# Side-chain swaps in a nanobody against a short-chain dehydrogenase

The target was a short-chain dehydrogenase from Bacillota. Its modeled binding site spanned a glycine-rich loop, a loop bearing exposed hydrophobic side chains, and neighboring loops and helices. All structures and outcomes were computed rather than measured, so every effect on binding is a prediction.

Target sequence: MRKQLSNKTAVITGASGGLGEQFAYQLAQKNMNVILIARNLEKLTRIKEKCKAMTNGKVIVFSCDLTDSCERKKVIDELVKMGDIDVLINNAGFGLFKEAVDFSEEEIRVMFELNVAALMDLTINLVPQMKERGGGTIVQIASQAGKMATNKSSIYSATKFAVLGFTNALRLELKKDKINVISVNPGPIETNFFNVADASGKYLESVGAIVLSPEKVAKKVIRAIETGKREVNLPKIMNVGSKVYTLCPHFGDWVTLHLFNKK

Starting nanobody: QVQLVESGGGMVQPGGSLRLSCAASGFTFIDAVDSWVRRAPGKGPEWVSYIYNDEDITLYADSVKGRFTISRDNAKNTLYLQMNSLKPEDTALYYCARDYISDPLLEYWGQGTQVTVSS

Numbering is sequential along each chain, and swaps always refer to the binder. Each candidate was compared with the working design, the best variant up to that point.

## CDR2 and the neighboring loops

The first candidate combined L59Y and D103N. Binder L59 had rested against target F94, E106, E107 and V110, and binder D103 against target P188. Predicted binding was greatly diminished in this mutant, and no reliable complex emerged. Tyrosine may have been too bulky for the leucine's place, although D103N could also have been responsible.

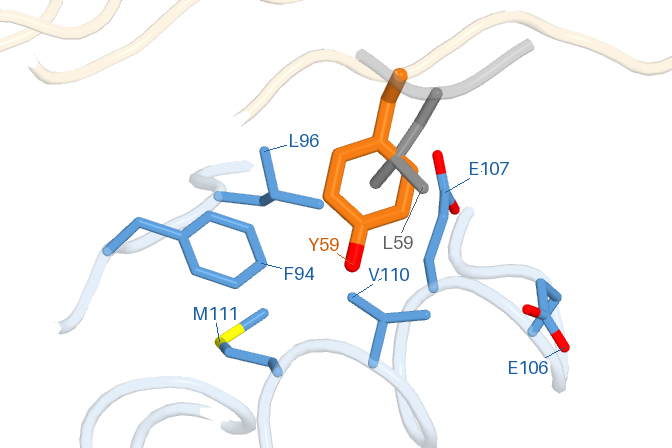
Binder L59Y near target F94, E106, E107 and V110, with the old side chain gray, the new one orange and target residues blue. In every panel, a dashed line is a polar contact in that particular model; a bond that most other predictions lack is treated as absent in the text.

The next candidate paired V33Y in CDR1 with Y108F in CDR3. The valine had grazed target G95 and L96, while binder Y108 had no consistent partner. With the working design as the baseline, the pair sharply lowered predicted affinity. The binder could not be placed with confidence, perhaps because a ring at position 33 crowded the target loop.

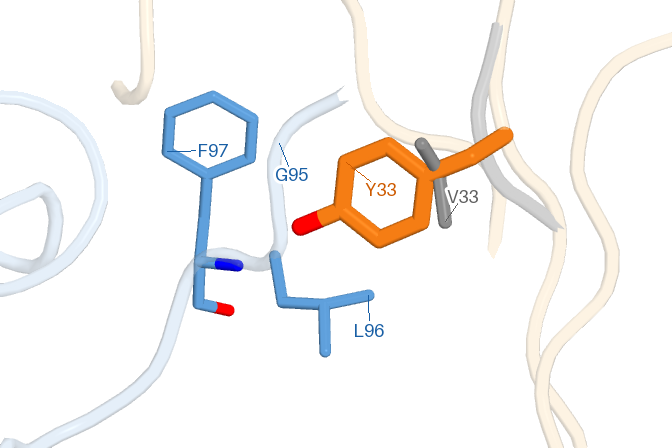
V33Y laid onto the earlier design's pose, near target G95, L96 and F97.

V33Y, beside that same loop, was then combined with N53G, which replaced an asparagine hydrogen-bonded to target K43. Modeling suggested much looser binding, with no dependable pose. The repetition cast suspicion on the tyrosine, but glycine could also have made CDR2 too flexible.

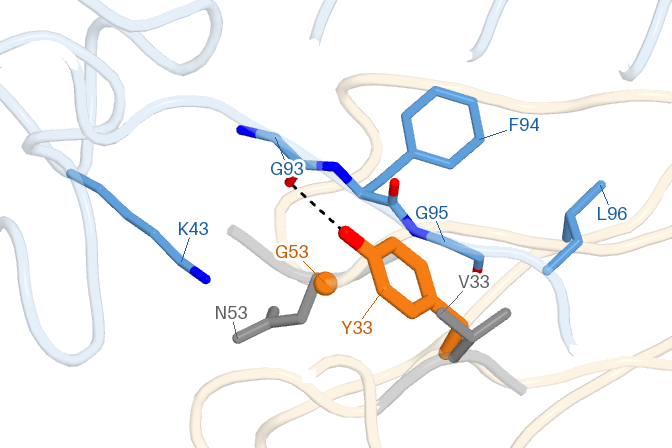
V33Y and N53G near target K43, F94, G95 and L96.

Y50T and D54P both altered CDR2. Binder Y50 had lain against target L96 and E107 and hydrogen-bonded to K98; binder D54 had touched target G17 and bonded through its backbone to S16. The mutant's expected binding was much diminished, and its orientation was uncertain. Threonine lacks tyrosine's reach and proline restricts the backbone, so either could have unsettled the loop. The starting nanobody remained the working design.

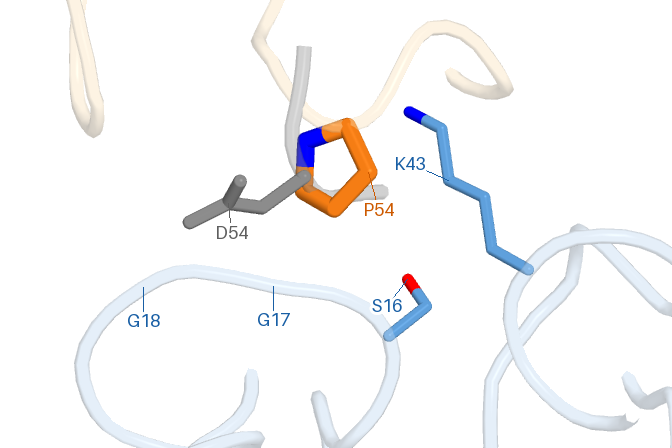
D54P laid onto the earlier design's pose, near target S16, G17, G18 and K43.

## CDR3 and its surroundings

D99I and L105E exchanged charged and hydrophobic side chains in CDR3. Binder D99 had only brushed target F97, and binder L105 had leaned on target F260. Relative to the working design, the pair raised predicted affinity and was carried forward.

In a shifted pose, I99 packed against target F97, and E105 against target N261 and K262. Binder E55 gained a backbone hydrogen bond to target R39, while binder N53 lost its bond to target K43 and binder D54 left target G17. Isoleucine plausibly suited the phenyl ring better than a carboxylate did, but neither swap was tested alone.

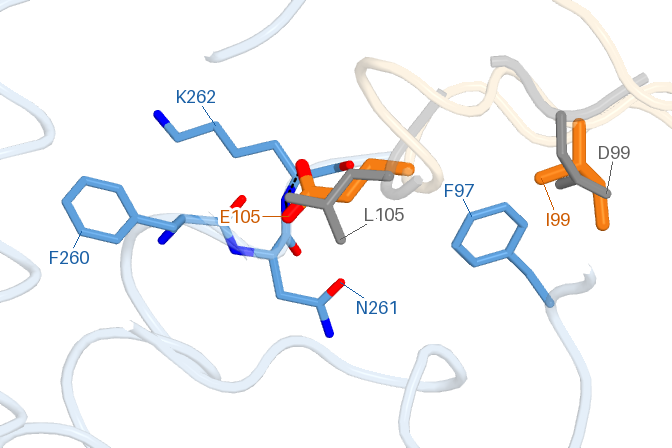
D99I and L105E near target F97, F260, N261 and K262.

Y50V was tested with S102L. Binder Y50 now touched target L96 and hydrogen-bonded to both K98 and E107; binder S102 sat against target P188 and I189, bonding to the latter's backbone. The calculation suggested that the swaps loosened binding considerably, and it gave no trustworthy arrangement. Each removed a hydrogen-bonding hydroxyl, a possible cause of the loss.

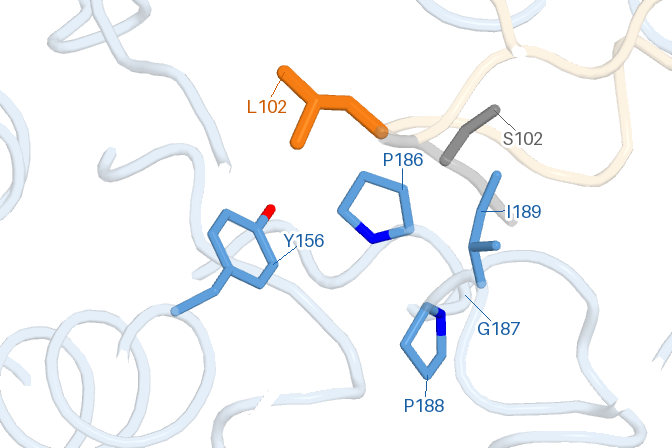
S102L near target Y156, G187, P188 and I189.

Another candidate joined D31R in CDR1 to L106S in CDR3. The aspartate had skimmed target T191, and the leucine had packed against target Y203. Predicted binding was diminished. R31 lay close to the similarly charged target K160, and S106 found no stable partner. Binder D54 regained target G17, while binder E55 lost its bond to target R39. Charge repulsion and lost hydrophobic packing were both plausible causes.

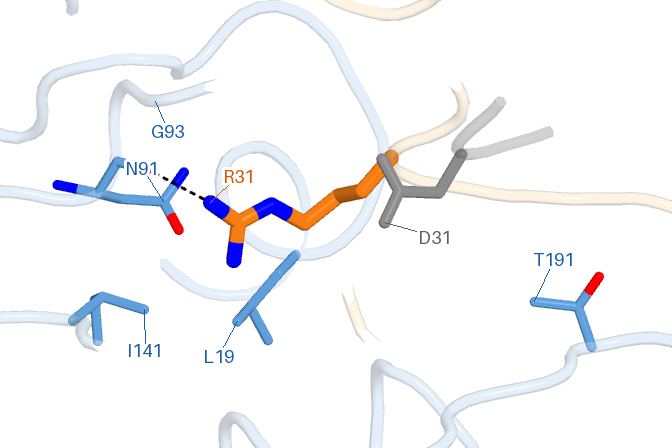
D31R near target L19, N91, G93, I141 and T191.

Y50N and I101M followed. The tyrosine had contacted target L96, K98 and E107, while the isoleucine had nestled among target F94, G95, F97 and Y156. Against the working design, the pair lowered computed affinity steeply, leaving the new contacts unresolved. Asparagine may have been too short, or flexible methionine may have filled the aromatic recess less well than branched isoleucine.

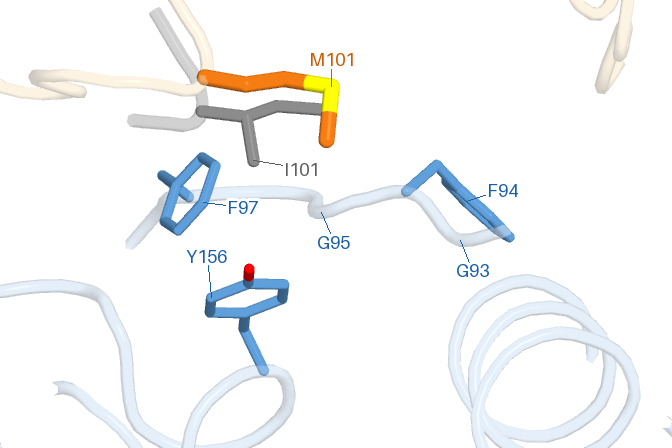
I101M near target F94, G95, F97 and Y156.

G26A and P104N replaced a CDR1 glycine that lightly touched target N195 and a CDR3 proline that rested on target F97. The model pointed to far looser binding and did not settle on a pose. Losing proline may have cost both nonpolar contact and loop rigidity, though alanine could also have strained CDR1. The working design still carried only D99I and L105E.

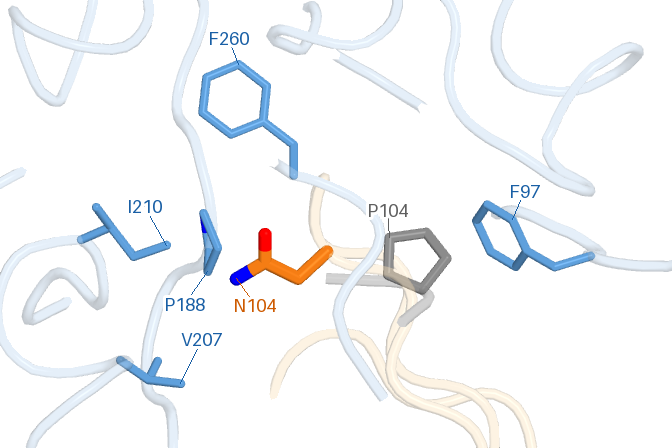
P104N laid onto the earlier design's pose, near target F97, P188 and F260.

## CDR2 at the glycine-rich and hydrophobic loops

N53D and D54Y changed adjacent CDR2 residues. Binder N53 had made only glancing contact with target S16, whereas binder D54 had formed a salt bridge with target K43 and a backbone hydrogen bond to N40. Predicted binding was greatly enhanced, and this mutant became the working design.

D53 took over the salt bridge to target K43 and bonded to it through the backbone as well. Y54 lay over target G17 and G18, with a backbone bond to S16. Binder E55 gave up target R39 to pack against A92 and L114 and bond to the G93 backbone. Binder Y50 lost its hydrogen bond to target E107, and binder L59 left target V110. Together, the swaps probably preserved the charge pair while covering exposed glycine backbone with a flat ring.

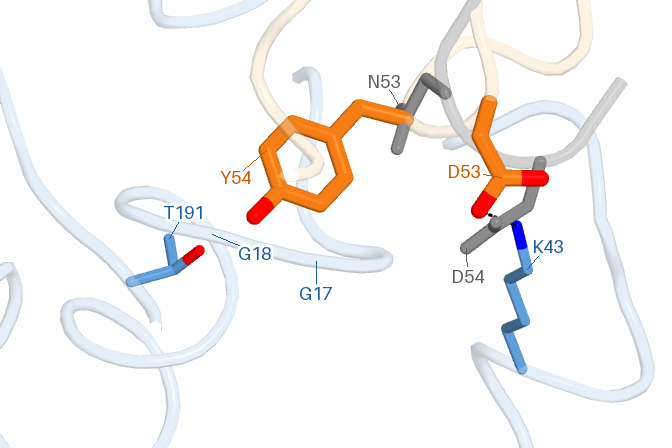
N53D and D54Y near target G17, G18, K43 and T191, with the old binder laid onto the new pose.

T28V was paired with Y54R. The CDR1 threonine had grazed target T191 and N192, and the tyrosine had covered target G17 and G18. With the working design as the baseline, the swaps lowered expected affinity. The pose shifted, and V28 brushed target V196. R54 kept the contacts with target S16 and G17 but not G18, suggesting that a flexible chain covered this loop less well than a ring, although T28V may have contributed.

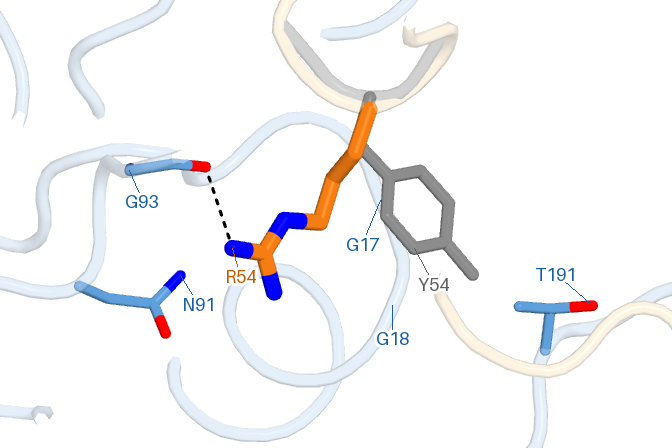
Y54R near target G17, G18, N91, G93 and T191.

T28L came with Y50V. Binder T28 had been only marginally in contact with target T191 and N192, while binder Y50 had spanned target L96, K98 and E107, hydrogen-bonding to K98. Modeling suggested much looser binding and yielded no credible complex. Every candidate that shortened position 50 had fared similarly, implicating the tyrosine, although each carried a second swap.

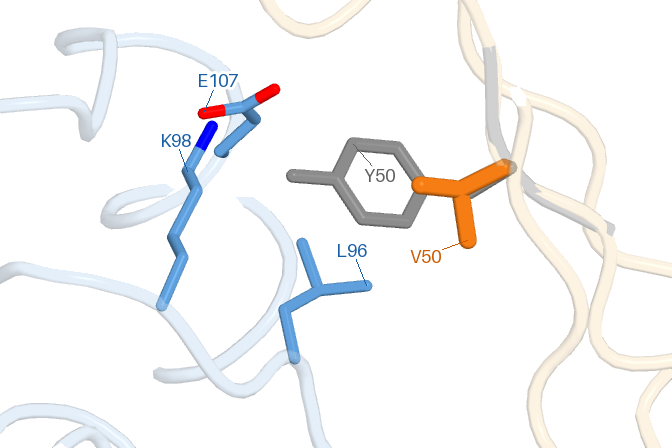
Y50V laid onto the earlier design's pose, near target L96, K98 and E107.

I30N and Y54D replaced a CDR1 isoleucine that skimmed target T191 and the ring over target G17 and G18. The mutant's computed binding was severely diminished, and its placement was unreliable. Aspartate had been tolerated at position 54 beside N53, but here it completed an acidic run from binder D53 to D56. That crowding of charge, the missing ring or I30N could have been responsible.

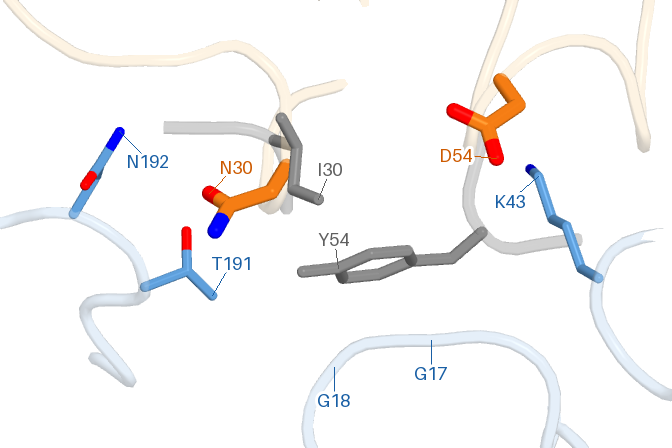
Y54D and I30N laid onto the earlier design's pose, near target G17, G18, K43 and T191.

Y52D was combined with D103S in CDR3. The tyrosine had packed against target F94, and the aspartate had scarcely reached target P188. Relative to the working design, the pair greatly lowered predicted affinity, and no contacts could be assigned. Placing a charge against the phenyl ring was a likely penalty, though it was not isolated from D103S.

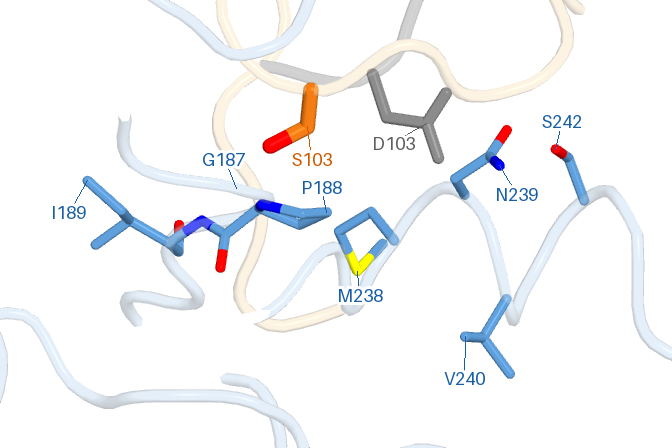
D103S laid onto the earlier design's pose, near target G187, P188 and I189.

## The whole interface

The best design overall carried N53D, D54Y, D99I and L105E. It was predicted to bind far better than the starting nanobody, and its interface was modeled with moderate confidence.

Final sequence: QVQLVESGGGMVQPGGSLRLSCAASGFTFIDAVDSWVRRAPGKGPEWVSYIYDYEDITLYADSVKGRFTISRDNAKNTLYLQMNSLKPEDTALYYCARIYISDPELEYWGQGTQVTVSS

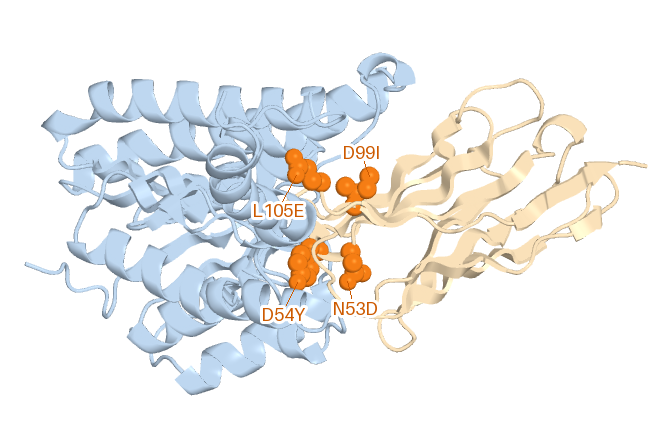
The final complex, with the target pale blue, the binder pale orange and side chains that differ from the start as orange spheres.

The predictions favored aromatic and aliphatic cover for the target's hydrophobic loop. Binder Y52, I57, L59 and I101 met target F94, while binder I99, I101 and P104 met target F97. Binder Y50 offered both packing against target L96 and a hydrogen bond to target K98.

Around this core, the models favored an aromatic ring at binder position 54 over target G17 and G18, aspartates at binder positions 53 and 56 facing target K43, and binder E55 reaching the target G93 backbone. Further salt bridges joined binder K65 to target E106 and binder E107 to target K152. Binder E105 was retained but was not among the final contacts.

The predictions disfavored candidates with a smaller residue at binder position 50, tyrosine at 33 or 59, a positive charge near target K160, or polar replacements for the packing residues at 52, 54, 104 and 106. Because all swaps came in pairs, each single-position preference remains an inference.